Interviewer: A leucine on a loop of our target, a bacterial Fido domain-containing protein, touches both helices of the starting minibinder.

The target is: MKETKKWIWQHPSYPGFPYDHKALDTVLSQVTRNTGILEGTISTLDKNNTTSIQVDAVTNEIMASSEIEGEILSRDSVRSSVRKKLDESFDYTNDRSTHHTDGLVDVLIDSSFNHEPLTEERIHGWHNALFPTGYSGLVKIQVATYRTEAMSIVSGQGLKEKTHYEAPPPEYLDEEMDRFFHYINTSTDNPYIKSAIAHLWFVIIHPYDDGNGRIARAITNYVLSKELGLSHKYFSISSAVIDDKRNYYNILEKTNKLLYNLAYDFTLWILWHTNMINSAIHISLENIQTVVKKAKFWDRTRDLHLNEKQIKMLNKLLDAGEGKFEGGLTNKKYRSITGTTQVTASRHIKELVDKGLIREIEGHGGRSTRYDIAWEA

The starting binder is: YRHRPGGSALARRLTESIPDFTQELAETLREVDRTGSERAKRRALQLAIMIPQARIRLIEELQRLAAQ

Co-folded model of the target and the binder:
């Protein structure tokens, strides 16, 4: 009687990860070109803009990586923790950081800036930073050490729970992780392929009680950081993955169940993963355009007298984006946001119009006049 | 998707969490008496909520194990 093999790590070719390199030529060409475009774009920016873009990318990565695991963080808390590490101008009077968000930032900063070899001690240190209390929610977990129990990935509730994947037995973990570290530290694979294989292989091994997804994505960042230099620090792969979250879980299941991967072929995973990097770069390039537009707008105000109420209102308009602030700024909305009187709001709005900072947008039907940002004088 | 440790491991981990939270609650209440700390008062309330939540989740896990 033959034993039925269910999971990718039970296949005799494991831990080989064969793929059709020719099938990847187009996507690898695209991501390489897009990385170069991002590098060139960043090289034209001053330090304040590059810091702002880096803070945004790191904040987005932490927010999205946690959201993939079902944890919704305060953006203000995460941003405070990020700015403490990356932004010399951070105003500590507005510090919204927590011990938890500081730990998440420590992992991402270490993975991005520390190019020393990846070791067991290093990823145990990352795991400790993720779970400084020793708990994942209500559940006590083993922190900074590999799991000692079997581990499965499931969905559903109660008696309707479905098993999607079962990780290797805990007695395999030392050997599995040693082979993984050897690959990470010695492989000369194409960096995008290497990052995809590193991501997948860590998810296959699943060595911790919890936090494996976030550590896998931190390892992905480490590989890209070490192999590609600084450009990767300006985009968030997890932001692209969260937008395609269902497909992330689906492609992992289809890769890791032998029933769905009878060919023992990793081309589709690498293709999907590399497309996520492309998407992340496109998101970053759009954010860079926005950051530059906002910087140019504020530069126009350098010699203008603006009070705190007017600055608050302009920030709200800029943050909403062109044409997206609630159908346009009105006197009523100005009062609601700034707490001013109708007369004061009218004066402030008129001053902003006269200074060329907002302009009337076409109104209809005898309604209140509506305004939006004047991006150009 | 979530992690499911094998056998009774989740139940054992929840069983360990409950006394740890209970002990922390007792320590936190002594801090409230000593200092009047608002942070300690909020933590005590948080722990008081977490303990019954952990017990409910433990009961649900034991029901799952019993149905096997």
């Amino acid at each position: 009687m033959k034993e039925t093999k269910k999971w990718i790590w039970q296949h005799p070719s494991y831990p080989g990860f064969p793929y059709d390199h020719k099938a990847l030529d187009t996507v690898l060409s695209q991501v390489t070109r897009n990385t170069g475009i991002l590098e060139g774009t960043i090289s034209t920016l001053d330090k304040n803009n590059t810091t702002s873009i880096q803070v945004d990318a790191v904040t987005n990565e932490i927010m999205a990586s946690s959201e993939i695991e079902g944890e919704i963080l305060s953006r203000d808390s995460v941003r405070s923790s990020v700015r403490k590490k990356l932004d010399e101008s951070f105003d500590y009077t507005n510090d919204r950081s927590t011990h938890h968000t500081d730990g998440l930032v420590d992992v991402l900063i270490d993975s991005s800036f520390n190019h020393e070899p990846l070791t067991e001690e290093r990823i145990h240190g990352w795991h400790n930073a993720l779970f400084p209390t020793g708990y994942s929610g209500l559940v006590k977990i083993q922190v900074a050490t590999y799991r000692t129990e079997a581990m499965s990935i499931v969905s559903g509730q109660g008696l309707k729970e479905k098993t999607h994947y079962e990780a290797p037995p805990p007695e395999y973990l030392d050997e599995e992780m040693d082979r993984f570290f050897h690959y990470i530290n010695t492989s000369t694979d194409n960096p995008y392929i290497k990052s995809a294989i590193a991501h997948l292989w860590f998810v296959i091994i699943h060595p911790y009680d919890d936090g494996n997804g976030r550590i896998a994505r931190a390892i992905t960042n480490y590989v890209l950081s070490k192999e590609l230099g600084l450009s990767h620090k300006y985009f968030s792969i997890s932001s692209a993955v969260i937008d395609d979250k269902r497909n992330y879980y689906n492609i992992l299941e289809k890769t890791n169940k032998l029933l769905y991967n009878l060919a023992y072929d990793f081309t589709l995973w690498i293709l999907w993963h590399t497309n996520m990097i492309n998407s992340a770069i496109h998101i970053s390039l759009e954010n860079i355009q926005t950051v530059v537009k906002k910087a140019k707008f504020w530069d126009r105000t350098r010699d203008l007298h603006l009070n705190e109420k007017q600055i608050k209102m302009l920030n709200k308009l800029l943050d909403a984006g062109e044409g997206k602030f609630e159908g346009g700024l009105t006197n009523k909305k100005y009062r609601s946001i700034t707490g001013t009187t109708q007369v004061t709001a009218s004066r402030h709005i008129k001053e902003l119009v006269d200074k060329g900072l907002i302009r009337e947008i076409e109104g209809h039907g005898g309604r209140s006049t509506r305004y939006d940002i004047a991006w150009e004088a | 998707y979530r992690h499911r440790p094998g056998g009774s491991a989740l139940a054992r981990r929840l069983t360990e969490s409950i006394p740890d939270f209970t002990q922390e609650l007792a320590e936190t209440l002594r801090e409230v008496d000593r200092t009047g700390s608002e942070r300690a008062k909020r933590r005590a309330l948080q722990l008081a909520i977490m303990i019954p939540q952990a017990r409910i989740r433990l009961i649900e896990e034991l029901q799952r194990l019993a149905a096997q």

How do they meet?

Designer: The binder's first helix lies along the target loop carrying that leucine, Leu138, while its short N-terminal strand pairs with the target's Ser152 and Val154. Every structure here is predicted, and every binding outcome is computed rather than measured.

Interviewer: What happens when the binder carries Arg4Tyr+Ala9Lys+Arg57Met?

Designer: Predicted binding deteriorates sharply. Originally, the binder's strand residue Arg4 forms a salt bridge with target Glu161, Ala9 rests against target Glu149, and Arg57 grazes the target loop. The variant has no reliable placement, so I cannot single out a culprit.

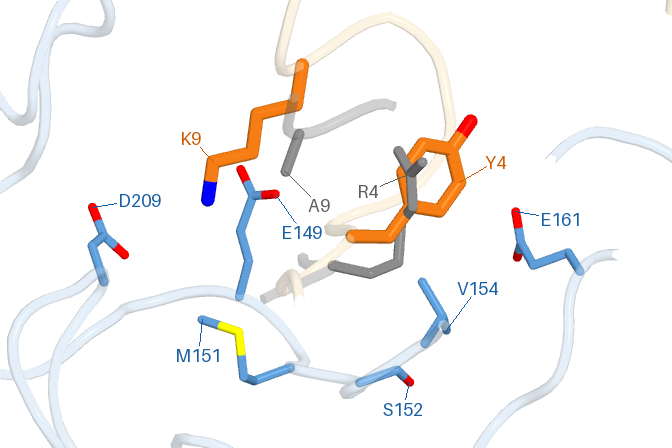
Arg4Tyr and Ala9Lys near target Glu149, Val154 and Glu161, with old side chains gray, new ones orange and target residues blue. Only one of the repeated predictions is pictured each time, with dashes for its possible hydrogen bonds; some don't hold up in repeat predictions, and the text doesn't count them.

Interviewer: Does it bind better with Tyr1Phe+Arg4His+Phe21Tyr?

Designer: No, far worse in the prediction, with no convincing complex. Besides replacing Arg4, it removes a hydroxyl near target Ile153 and adds one where the binder's Phe21 meets target Tyr135 and Leu138. Burying that polar group could be costly.

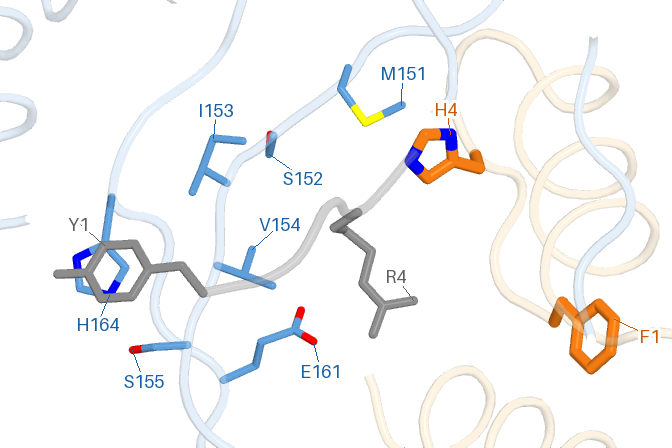
Tyr1Phe and Arg4His, laid onto the earlier pose, near target Ile153, Glu161 and His164.

Interviewer: With His3Trp+Arg13Gln+Glu16Ala, would the complex be more or less stable?

Designer: More stable, as modelled, so this becomes the incumbent. On the strand, Trp3 gives up histidine's hydrogen bonds to target His206 and Asp210, but its larger ring reaches target Ser152, Ile153 and Tyr165. On the first helix, Gln13 loses a salt bridge to target Asp209, and Ala16 settles against target Lys140. The binder's Tyr1 also gains a hydrogen bond to target Glu253. Broader packing plausibly helps, though the mutations share the credit.

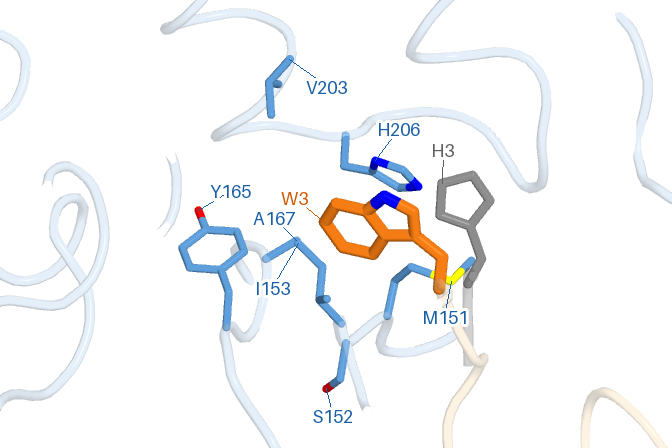
His3Trp among target Met151, Ile153, Tyr165 and His206.

Interviewer: What do you expect from Arg4Tyr+Phe21Trp+Ala67Val, relative to the incumbent?

Designer: I expect severely impaired binding. No dependable arrangement emerges. The binder loses the charge that pairs with target Glu161, enlarges the ring beside target Tyr135, and alters a second-helix residue that only brushes target Leu159. Lost attraction or crowding might be responsible.

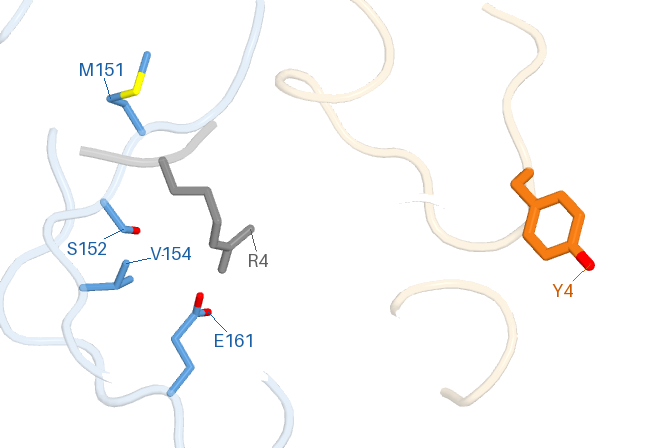
Arg4Tyr, laid onto the earlier pose, beside target Ser152, Val154 and Glu161.

Interviewer: Does the Gly6Met+Arg12His variant hold on more tightly?

Designer: Seemingly not; its predicted grip loosens. Met6, just past the binder's strand, keeps the backbone hydrogen bond to target Ala150 and adds packing there and on target Glu166. But His12 loses arginine's salt bridge to target Glu149. Perhaps the added packing cannot repay that, or the binder's loop needs glycine's flexibility.

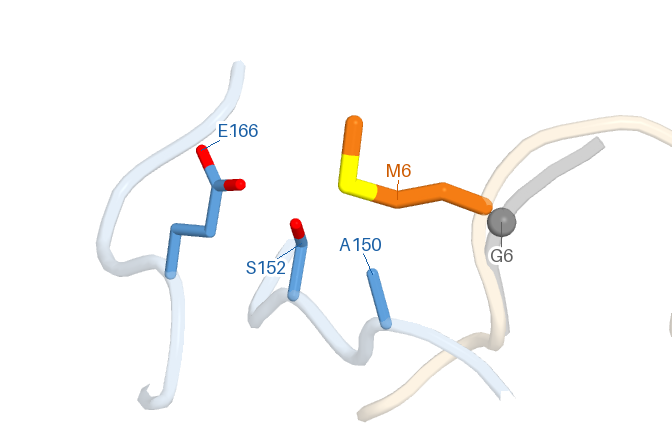
Gly6Met near target Ala150, Ser152 and Glu166.

Interviewer: What happens to binding with Arg2Tyr+Pro19Ser+Arg39Glu?

Designer: It is predicted to improve, and all three mutations carry forward. Tyr2 retains the strand's contacts with target Val154 and Gly156. Its salt bridge to target Glu161 goes, but the binder's Arg64 forms one instead. Helical positions 19 and 39 make no lasting target contact. Removing proline may steady the binder's helix, which the contacts cannot confirm.

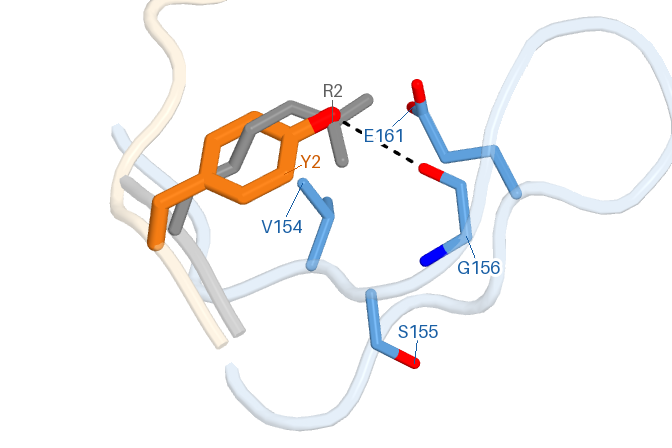
Arg2Tyr beside target Val154, Gly156 and Glu161.

Interviewer: Does it bind better with Tyr2Phe+Gln53Asn+Arg64Gln?

Designer: No, predicted binding is about the same, so the incumbent stays. Phe2 still covers target Val154 but loses the hydrogen bond to Gly156 there. On the second helix, Gln64 trades its salt bridge for hydrogen bonds to target Glu161 and Gly158, plus contact with target Gln157. Binder position 53 stays peripheral. These exchanges may balance out.

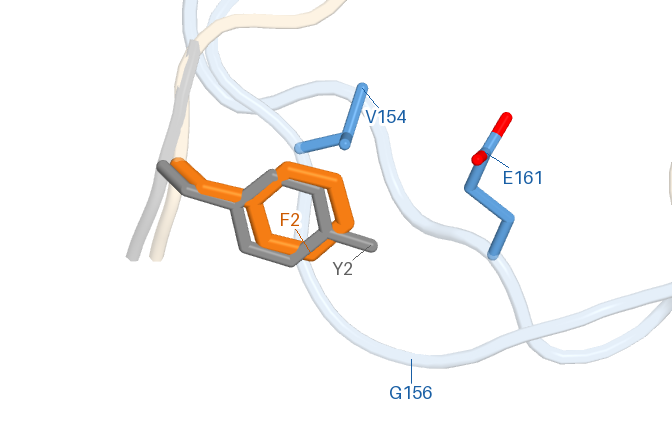
Tyr2Phe near target Val154, Gly156 and Glu161.

Interviewer: Would Tyr1Leu+Leu10Ala+Ala67Val make the complex more or less stable?

Designer: Less stable, by prediction. Leu1 preserves the terminal packing but cannot hydrogen-bond to target Glu253. On the first helix, Ala10 falls short of target Val139, which leucine covers. Val67 gains contact with target Gly158. I suspect the lost hydrophobic contact, though it is not isolated.

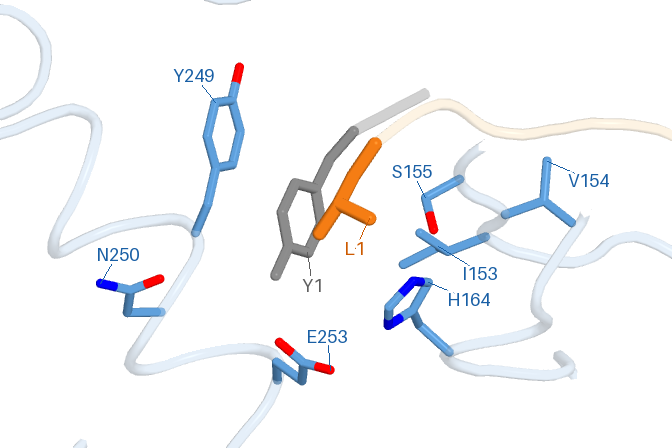
Tyr1Leu among target Ile153, His164 and Glu253.

Interviewer: How should Ala9Val+Ser17His+Phe21Ser compare with the incumbent?

Designer: Expected binding is greatly impaired, and the binder finds no trustworthy position. In the incumbent's first helix, Ala9 touches target Glu149, Ser17 hydrogen-bonds to the backbone of target Leu138 and Lys140, and Phe21 covers target Tyr135 and Leu138. Histidine may be too bulky so near that backbone, and serine offers little of a ring's nonpolar surface.

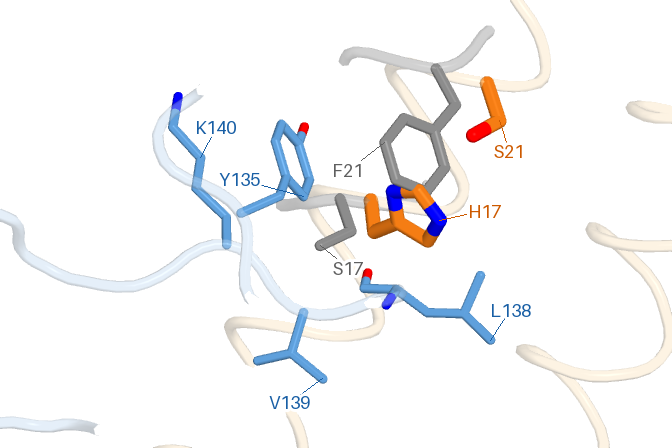
Ser17His and Phe21Ser against target Tyr135, Leu138 and Lys140.

Interviewer: Does Tyr1Met+Arg57Met hold the target more tightly?

Designer: Seemingly yes, in the prediction, making it the incumbent. Met1 keeps contact with target Ile153 and His164, while Met57, on the second helix, rests on target Leu138, which arginine only skims. Hydrogen bonds to target Glu253 and Gly156 disappear, as does binder Arg4's salt bridge, so nonpolar fit may outweigh them. Arg57Met's earlier poor showing may therefore reflect its companions.

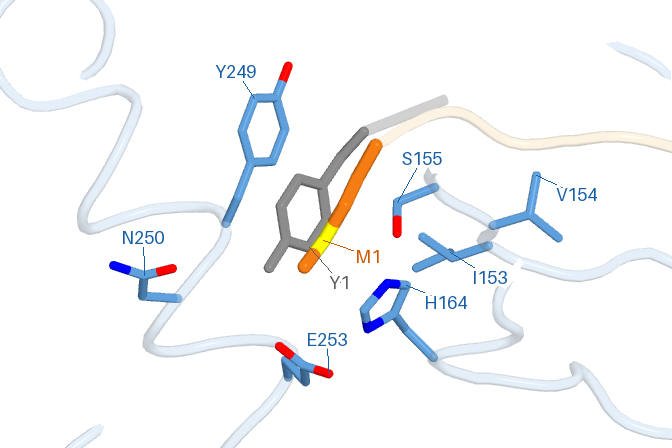
Tyr1Met near target Ile153, His164 and Glu253.

Interviewer: What happens with Trp3Ser+Arg4Ala+Met50Tyr?

Designer: Modelled binding deteriorates. Ser3 hydrogen-bonds to target His206 but loses tryptophan's reach across target Ile153, Tyr165 and Ala167. The binder's Ala4 keeps the strand pairing, and Tyr50 still meets target Leu138. Lost aromatic packing seems the likeliest explanation.

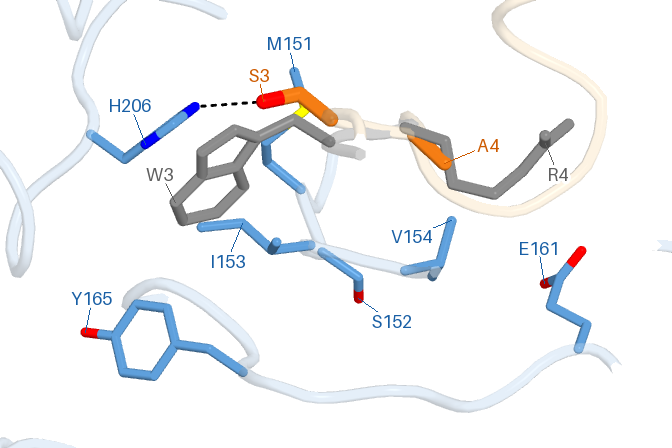
Trp3Ser and Arg4Ala beside target Met151, Val154, Tyr165 and His206.

Interviewer: Is binding better with Tyr2Asp+Ala16Lys+Met57Glu?

Designer: No, it is computed to be worse. Asp2 keeps its backbone hydrogen bond but stops covering target Val154, and Glu57 hardly reaches target Leu138. Lys16 puts a positive charge against target Lys140. Charges beside nonpolar patches and repulsion between lysines could both contribute.

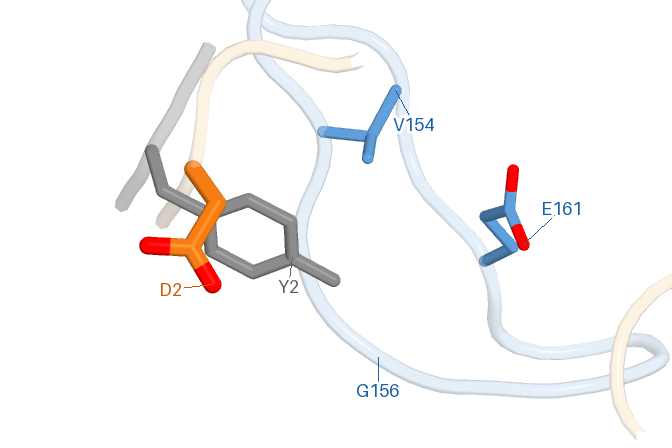
Tyr2Asp beside target Val154, Gly156 and Glu161.

Interviewer: With Arg4Met+Ala54Met+Ala67Met, is the complex more or less stable?

Designer: Much less stable, as predicted. Met4 retains the strand contacts, Met54 still touches target Leu138, and Met67 reaches target Gly158. However, binder Phe21 loses target Leu138, and binder Trp3 loses target Ala167. Extra bulk at 54 may crowd the loop, but the contacts do not fully explain so large a drop.

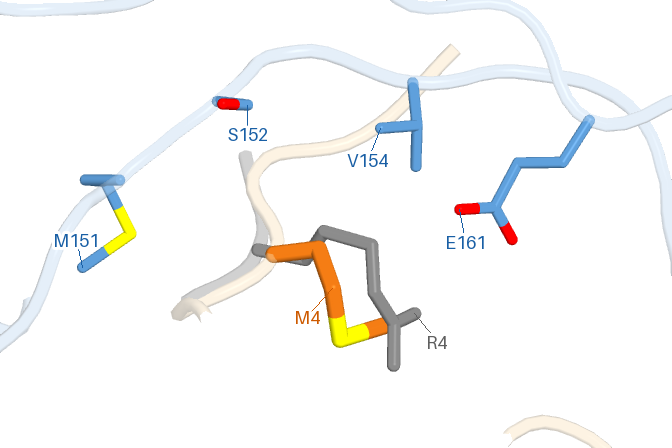
Arg4Met near target Ser152, Val154 and Glu161.

Interviewer: Which design comes out best?

Designer: The one carrying Tyr1Met+Arg2Tyr+His3Trp+Arg13Gln+Glu16Ala+Pro19Ser+Arg39Glu+Arg57Met. It is predicted to bind far better than the start, with a confidently modelled interface.

Its sequence is: MYWRPGGSALARQLTASISDFTQELAETLREVDRTGSEEAKRRALQLAIMIPQARIMLIEELQRLAAQ

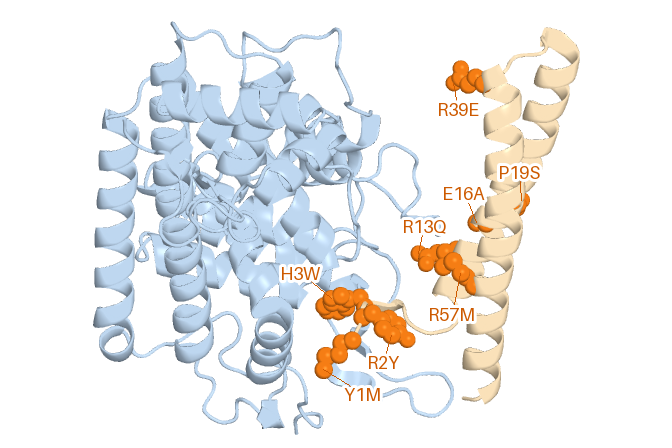
The final complex, with the target pale blue, the binder pale orange and side chains that differ from the start as orange spheres.

Interviewer: What does this target want from a binder?

Designer: The predictions favor a paired strand with broad nonpolar contacts: methionine at binder position 1 against target Ile153 and His164, an aromatic ring at 2 over target Val154, and tryptophan at 3 among target Met151, Tyr165 and His206. Keep the binder's Arg4, since every variant replacing it fares worse, although none changes it alone.

Around target Leu138 and Val139, they favor hydrophobic binder residues Leu10, Phe21, Met50 and Met57, a small Ala54, and Ser17 for backbone hydrogen bonding. The favored design also pairs binder Arg12, Asp20 and Arg64 with target Glu149, Lys140 and Glu161, respectively.

They argue against shrinking the binder's hydrophobic anchors, adding bulk at 17 or 54, and placing acids at 2 or 57 or lysine at 16. Because the mutations come in groups, each of these preferences remains an inference.